Editing a minibinder against an archaeal HDIG domain protein

The target was an HDIG domain-containing protein from Archaea.

Target sequence: MSEASACAGPIPSVEMCLSFLAEENVPNKIIDHCMAVEHLALKIAMRITKDKETLALISRGALLHDIGRSKDHGISHAVIGADILRKRGLDGRIILIVERHISAGIDAAEAEETGLPVRDYIPLTLAEKIVAHADTLITEKNRAPARWSVRDAIARERGKGFESSALKIEKLHAELSQLAGIDLDEII

Starting minibinder: MSRRERRRRRRRRVARKLRRAMARRLAIMREAEAAGEPPHPFPEGPPEELERARKRFAERYLAKYFPE

Predicted starting complex, target first:
């Protein structure tokens, strides 16, 4: 019953999303990151779709994706963020964007190893995929959000020994680049 | 500290964070416009409409966070 389609509700405005982040006392640095991810995600999405509802889901999902970092800075922040939004009664499609945003997804085996509830957290819809991938392509430089390449993101994952994550990121980058008609590393 | 005072401090903090976030998002949109990017799909309007949105936020902020 956590399936988003069963709980379709009104999509919150940008101002409402920013107010939720403020109310949860999300650090300003994380709020800035979420806005950078929204901006990149929409640049990608606008090359793929003109559907205003899908674009709205991407915008608000990106703005809210790290709301769980108000309480936890580890891998659990996605599940915690989804719970915060669920308690606020938000559209289930946005909740799933938030829940599924870590890297290019976390499968049930990875969830078990890290102490998350055992299930898949893999982005499935276009909106979920775009937000998760835009998040991967935004890093931090000089204490501010910065754009980097998928090659840099993959190299960091491999440097940590996370080969499965690196391969999923590579596959998602190729998928979205094909849909957008351009290598996403060329979208600055 | 009293319960009422804690609520007032929380309201002030929330208002400051929201005001800052709105201003930062507007700055991102202005930088994108200067760089020649396509119009943002959720700009809440061109720059003058964004200014009107800021004014509406300020009015709601006063009503919500500093009630008489």
């Amino acid at each position: 019953m956590s399936e988003a389609s069963a709980c379709a509700g009104p999509i919150p405005s940008v101002e409402m999303c920013l107010s939720f982040l403020a109310e949860e006392n999300v650090p300003n640095k994380i709020i800035d990151h979420c806005m950078a991810v929204e901006h990149l995600a929409l640049k990608i999405a606008m090359r793929i779709t003109k559907d205003k509802e899908t674009l709205a889901l991407i915008s608000r999902g990106a703005l809210l994706h790290d709301i769980g970092r108000s309480k936890d800075h580890g891998i659990s922040h996605a599940v915690i963020g989804a719970d915060i939004l669920r308690k606020r009664g938000l559209d289930g499609r946005i909740i799933l964007i938030v829940e599924r945003h870590i890297s290019a997804g976390i499968d049930a085996a990875e969830a078990e190893e890290t102490g998350l509830p055992v299930r898949d957290y893999i982005p499935l819809t276009l909106a979920e995929k775009i937000v998760a991938h835009a998040d991967t392509l935004i890093t931090e430089k000089n204490r501010a959000p910065a754009r980097w390449s998928v090659r840099d993101a993959i190299a960091r994952e491999r440097g940590k020994g996370f080969e499965s994550s690196a391969l999923k990121i590579e596959k998602l980058h190729a998928e979205l680049s094909q849909l957008a008609g351009i290598d996403l590393d060329e979208i600055i | 500290m009293s319960r009422r005072e804690r609520r007032r401090r929380r309201r002030r903090r929330v208002a400051r964070k929201l005001r800052r976030a709105m201003a930062r998002r507007l700055a991102i949109m202005r930088e994108a416009e200067a760089a020649g990017e396509p119009p943002h799909p959720f700009p809440e309007g061109p720059p003058e409409e964004l200014e009107r949105a800021r004014k509406r936020f300020a009015e709601r902020y006063l009503a919500k966070y500093f009630p008489e």

Every structure and binding effect described here came from computation, not measurement.

1. The first candidate put tyrosine in place of the binder's Arg10, Glu37 and Pro41, and phenylalanine in place of Arg24. It ranked worse than the starting design, which remained the template. In the binder's loop, Tyr41 gained hydrogen bonds to the target's His39, but Tyr37 lost glutamate's bonds to His39 and Lys43. On the first helix, Phe24 gave up a salt bridge to the target's Asp32. The added aromatic contact may not have repaid the lost charge pairs.

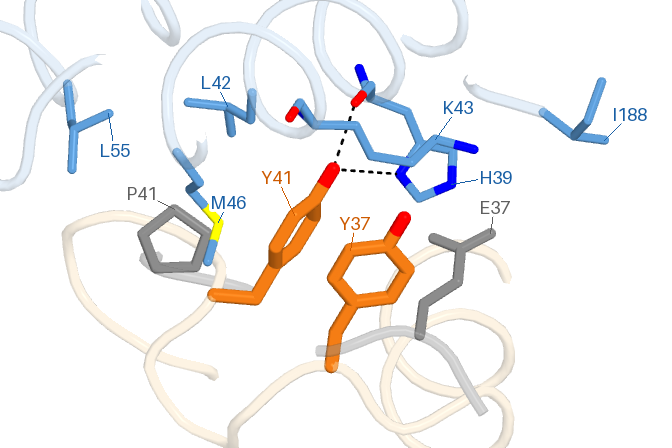
Tyrosines in place of Pro41 and Glu37 near the target's His39, Leu42 and Lys43, with old side chains gray, new ones orange and target residues blue. Each close-up shows one of several predicted models, with close polar atoms joined by dashes; some don't hold up in repeat predictions, and the text doesn't count them.

2. Tyrosine in place of the binder's Arg20, with glycine in place of Arg60, was predicted to be tolerated, leaving the template unchanged. Tyr20 still lay against the target's Asn28 and replaced the salt bridge to Asp32 with a hydrogen bond, suggesting that this first-helix site did not need a charge. Position 60, on the second helix, made no lasting contact either way.

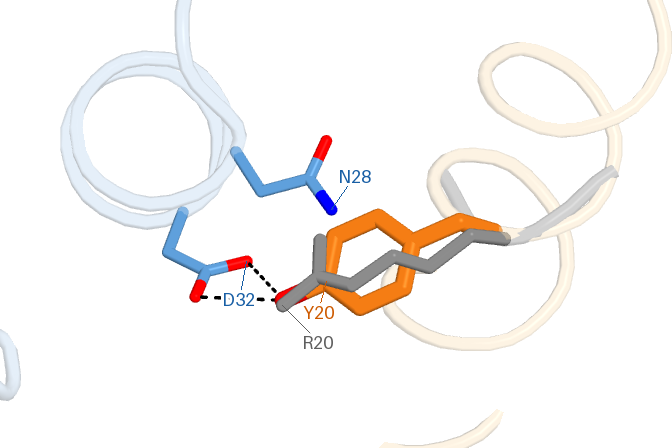
Tyrosine in place of Arg20, beside the target's Asn28 and Asp32.

3. With arginine in place of the binder's Lys17 and phenylalanine in place of Arg54, the design ranked better and became the template. Arg17 kept lysine's hydrogen bond to the backbone of the target's Val26 and traded one to Asn28 for one to Asn25. Its branched tip offers several hydrogen bond donors, which plausibly suited this target loop. On the second helix, Phe54 rested against the target's Glu15, where arginine had found no stable partner. Either edit could have supplied the gain.

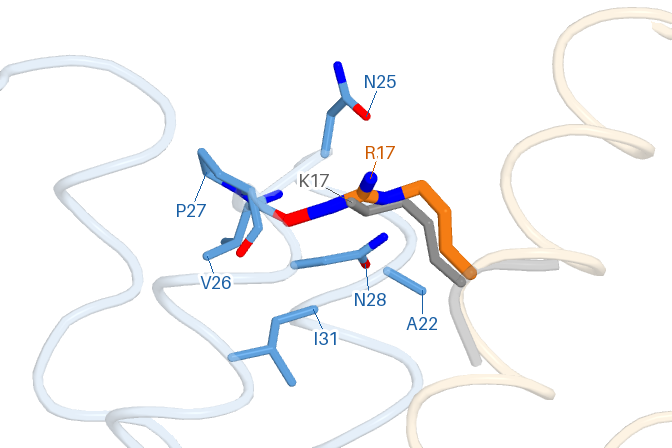
Arginine in place of Lys17, with the target's Ala22, Asn25, Val26 and Asn28.

4. The next candidate had lysine in place of the binder's Arg17, methionine in place of Arg20, alanine in place of Glu37 and tyrosine in place of Phe42. Predicted affinity decreased. Lys17 returned to its earlier bonding pattern, Met20 lost the salt bridge to the target's Asp32, and Ala37 let go of His39 and Lys43. Tyr42 turned toward the target's His39, leaving the patch around Leu55 and Arg60 that phenylalanine had covered. No single loss could be blamed.

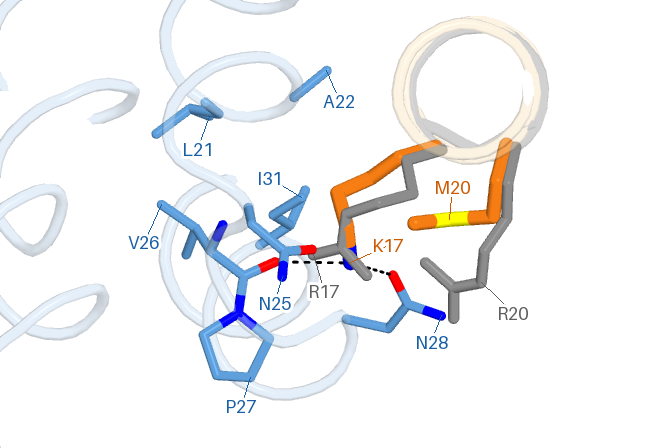
Lysine in place of Arg17 and methionine in place of Arg20, near the target's Asn25, Val26 and Asn28.

5. Aspartate in place of Phe42 and phenylalanine in place of Pro43, both in the binder's loop, came out behind in the prediction. Asp42 formed a salt bridge with the target's Arg60 but surrendered the ring's broad contact with Leu42, Leu55, Ala56 and Ser59. Phe43 touched the target's Val14, as proline had. An exposed charge pair may have been too little compensation for the lost nonpolar packing.

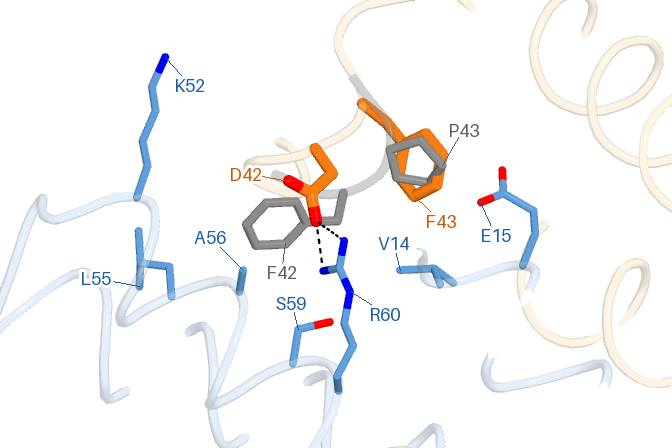
Aspartate in place of Phe42 and phenylalanine in place of Pro43, with the target's Val14, Leu55 and Arg60.

6. Glutamine in place of the binder's Glu37 and tryptophan in place of Tyr61 left the ranking about level, and neither was kept. Gln37 only grazed the target's His39 and Lys43. On the second helix, Trp61 stayed against the target's Ser19 and Glu23, without tyrosine's hydrogen bond to Glu23 or its contact with Met16. These polar bonds seemed dispensable here, although new contacts from the binder's Arg17 and His40 may have compensated.

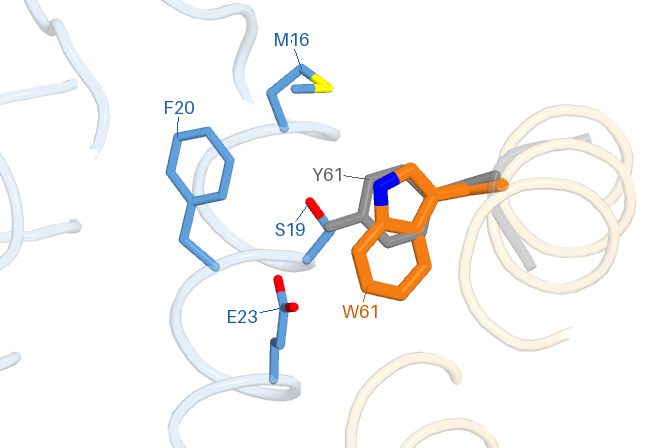
Tryptophan in place of Tyr61, near the target's Met16, Ser19 and Glu23.

7. Histidine in place of the binder's Arg17, with alanine in place of Glu37, was predicted to be severely damaging. The shorter His17 still bonded to the backbone of the target's Val26 and picked up Asn28, but left Asn25 to the binder's Arg13. Ala37 again had no partner. Since glutamine at 37 had been tolerated, suspicion fell on position 17, though alanine's own cost was not isolated and the contacts did not explain so large a drop.

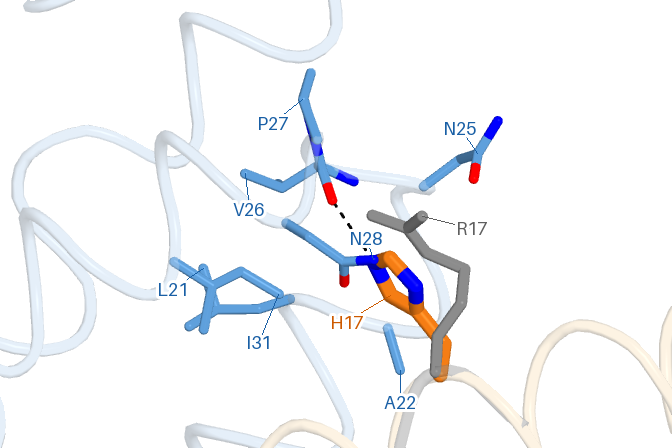
Histidine in place of Arg17, with the target's Asn25, Val26, Asn28 and Ile31.

8. This candidate carried valine in place of the binder's Arg17, histidine in place of Arg24, aspartate in place of Glu44 and asparagine in place of Phe57. It ranked worse. Val17 met the target's Leu18, Ala22 and Ile31, but its side chain could not hydrogen bond to the neighbouring loop. Asn57 lost the target's Met16, His24 stayed on Met35, and position 44 went from marginal contact to none. The whole binder also shifted, blurring individual effects.

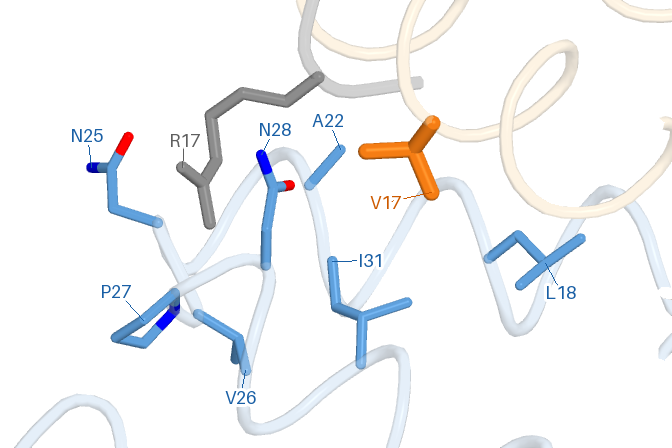
Valine in place of Arg17, among the target's Leu18, Ala22 and Ile31.

9. Serine in place of the binder's Ala32 and alanine in place of Pro39 were neutral in the prediction and were not adopted. Before and after, position 32 on the first helix just brushed the target's His39, and loop position 39 just brushed Met46. Small edits at the rim apparently had little to gain or lose.

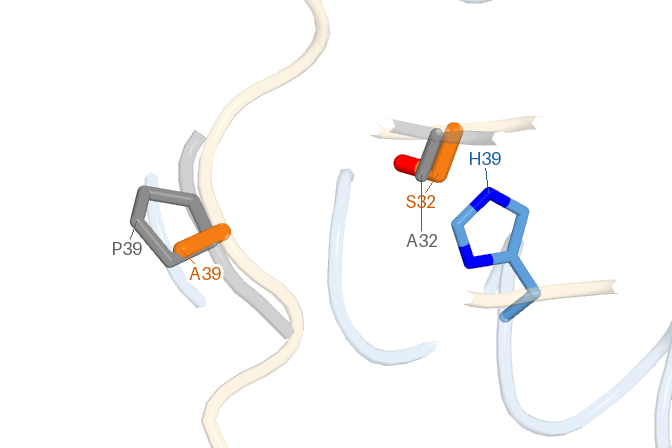
Serine in place of Ala32 and alanine in place of Pro39, with the target's His39.

10. With valine in place of the binder's Arg24, methionine in place of Ile28, phenylalanine in place of His40 and aspartate in place of Phe42, predicted affinity decreased sharply. Val24 and Met28 preserved the earlier contacts, and Phe40 settled against the target's His39 and Leu42. Asp42, however, lost the ring's packing and this time formed no salt bridge. The binder moved, separating its Arg17 from the target's Asn25 and its Phe54 from Glu15, so the damage probably extended beyond the edited sites.

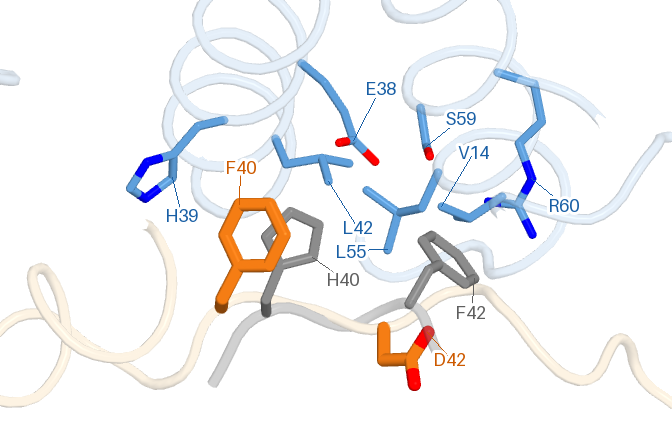
Aspartate in place of Phe42 and phenylalanine in place of His40, near the target's His39, Leu42 and Arg60.

11. Next came tyrosine in place of the binder's Arg25, aspartate in place of Phe42, phenylalanine in place of Pro43 and lysine in place of Tyr65. The combination was predicted to be advantageous and became the template. On the first helix, Tyr25 lay across the target's Val14, Leu18 and Met35 and hydrogen bonded to Glu38, where arginine had made a salt bridge. A ring with a polar tip seems well matched to a greasy patch edged by an acid. On the second helix, Lys65 paired with the target's Glu23, where tyrosine had made no lasting contact. The loop edits behaved as in candidate 5, where they had lost on their own, so the gain appeared to require Tyr25, Lys65 or both.

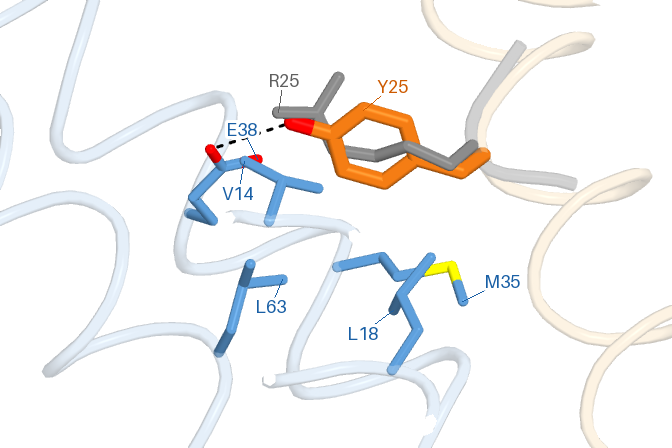
Tyrosine in place of Arg25, with the target's Val14, Leu18, Met35 and Glu38.

12. Arginine in place of the binder's Glu37, histidine in place of Asp42, leucine in place of Phe54 and phenylalanine in place of Tyr61 together ranked worse. Arg37 set a positive charge beside the target's Lys43, turning an attraction into a likely repulsion. Leu54 no longer reached the target's Leu18, and Phe61 lacked the hydroxyl that had bonded to Glu23. His42 traded its predecessor's salt bridge for packing and hydrogen bonds around the target's Ala56 and Arg60, without rescuing the set.

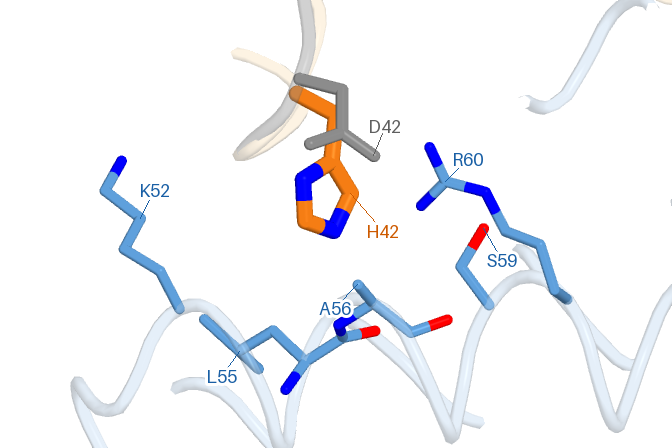
Histidine in place of Asp42, beside the target's Leu55, Ala56 and Arg60.

13. Lysine in place of the binder's Asp42, with isoleucine in place of Phe57, came out far behind in the prediction. Lys42 found a salt bridge with the target's Glu15 but sat close to the like-charged Arg60. On the second helix, Ile57 touched only Glu15, whereas the ring had also covered the target's Met16 and Ser19. Repulsion and thinner packing could both have contributed.

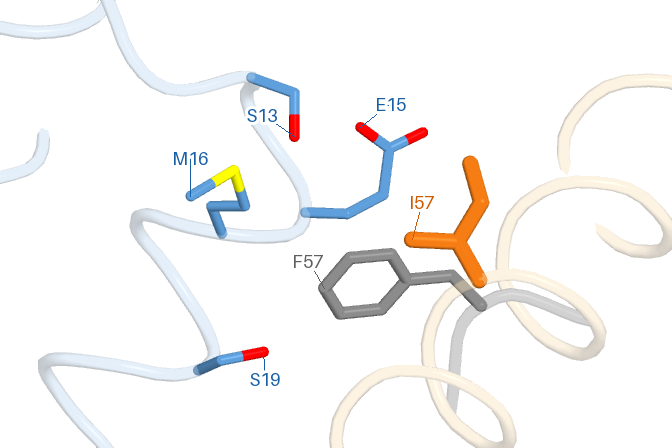
Isoleucine in place of Phe57, near the target's Glu15, Met16 and Ser19.

14. The binder then received histidine in place of Met22, isoleucine in place of Pro41, glutamate in place of Asp42 and leucine in place of Phe57. These edits were predicted to be damaging. Glu42 preserved the salt bridge to the target's Arg60, but the others all shed contact: His22 drew back from Glu15, Ile41 lost Leu42 and Met46, and Leu57 lost Met16 and Ser19. Reduced packing was the likeliest explanation.

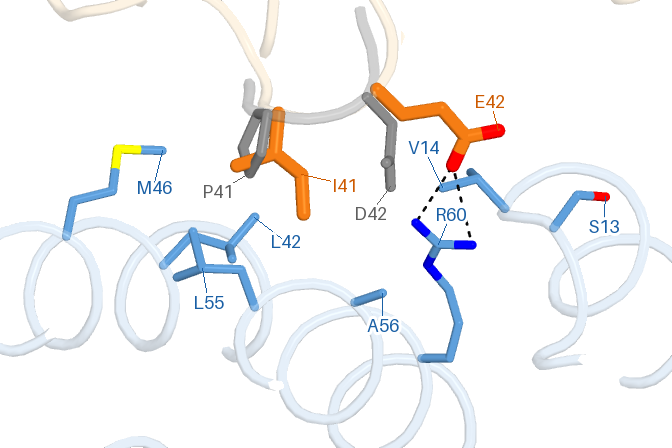
Isoleucine in place of Pro41 and glutamate in place of Asp42, with the target's Leu42, Met46, Leu55 and Arg60.

15. Asparagine in place of the binder's Arg10 and histidine in place of Phe43 ranked about the same as the template, which stayed. Arg10 had only skimmed the target's Glu23, so asparagine lost little. His43 had a looser hold on the target's Val14, suggesting that phenylalanine's contact there mattered little.

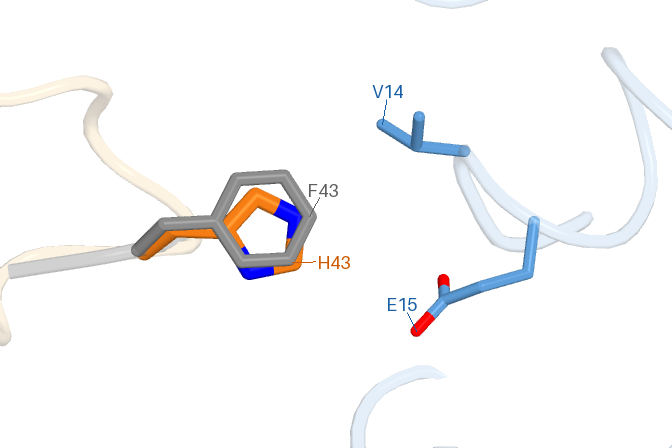
Histidine in place of Phe43, near the target's Val14 and Glu15.

16. Glutamate in place of the binder's Arg10 and serine in place of Arg20 were predicted to be tolerated but were not carried forward. Neither new side chain held on to the target, so the contacts of position 20 with Asn28 and Asp32 vanished. The binder's Arg24 moved against both residues, perhaps covering the loss.

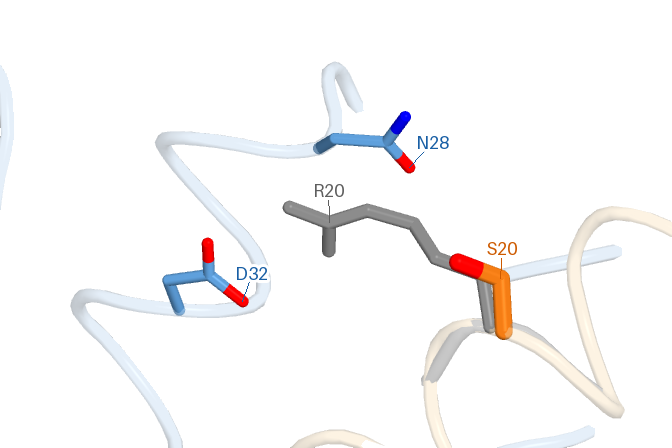
Serine in place of Arg20, with the target's Asn28 and Asp32.

The best design overall was candidate 11, combining Arg17, Tyr25, Asp42, Phe43, Phe54 and Lys65. It ranked far better than the start, and its interface was predicted with confidence.

Final sequence: MSRRERRRRRRRRVARRLRRAMARYLAIMREAEAAGEPPHPDFEGPPEELERAFKRFAERYLAKKFPE

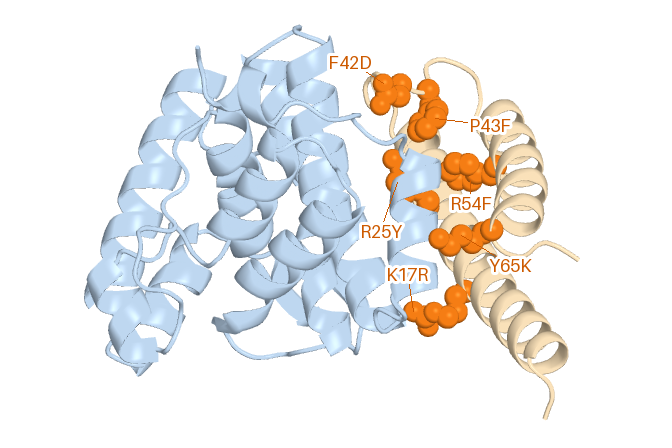
The final complex, with the target pale blue, the binder pale orange and side chains that differ from the start as orange spheres.

Because edits always came in groups, the preferences at single positions remain inferences. On the binder's first helix, the predictions favored arginine at 17, hydrogen bonding to the target's loop at Asn25 and Val26, and tyrosine at 25, covering Val14, Leu18 and Met35 while bonding to Glu38. On the second helix, they favored phenylalanines at 54 and 57, along the target's surface from Glu15 to Ser19, and lysine at 65, opposite Glu23.

In the binder's loop, the best design kept Pro41 against the target's Leu42, Met46 and Leu55, and acids at 37 and 42 facing Lys43 and Arg60, although neither acid was shown to be an advantage in itself. Binder positions 10, 20, 32, 39 and 60 looked forgiving. The predictions argued against shorter side chains at 17, giving up the rings at 54 or 57, and positive charges at 37 or 42, where the target already presents its own.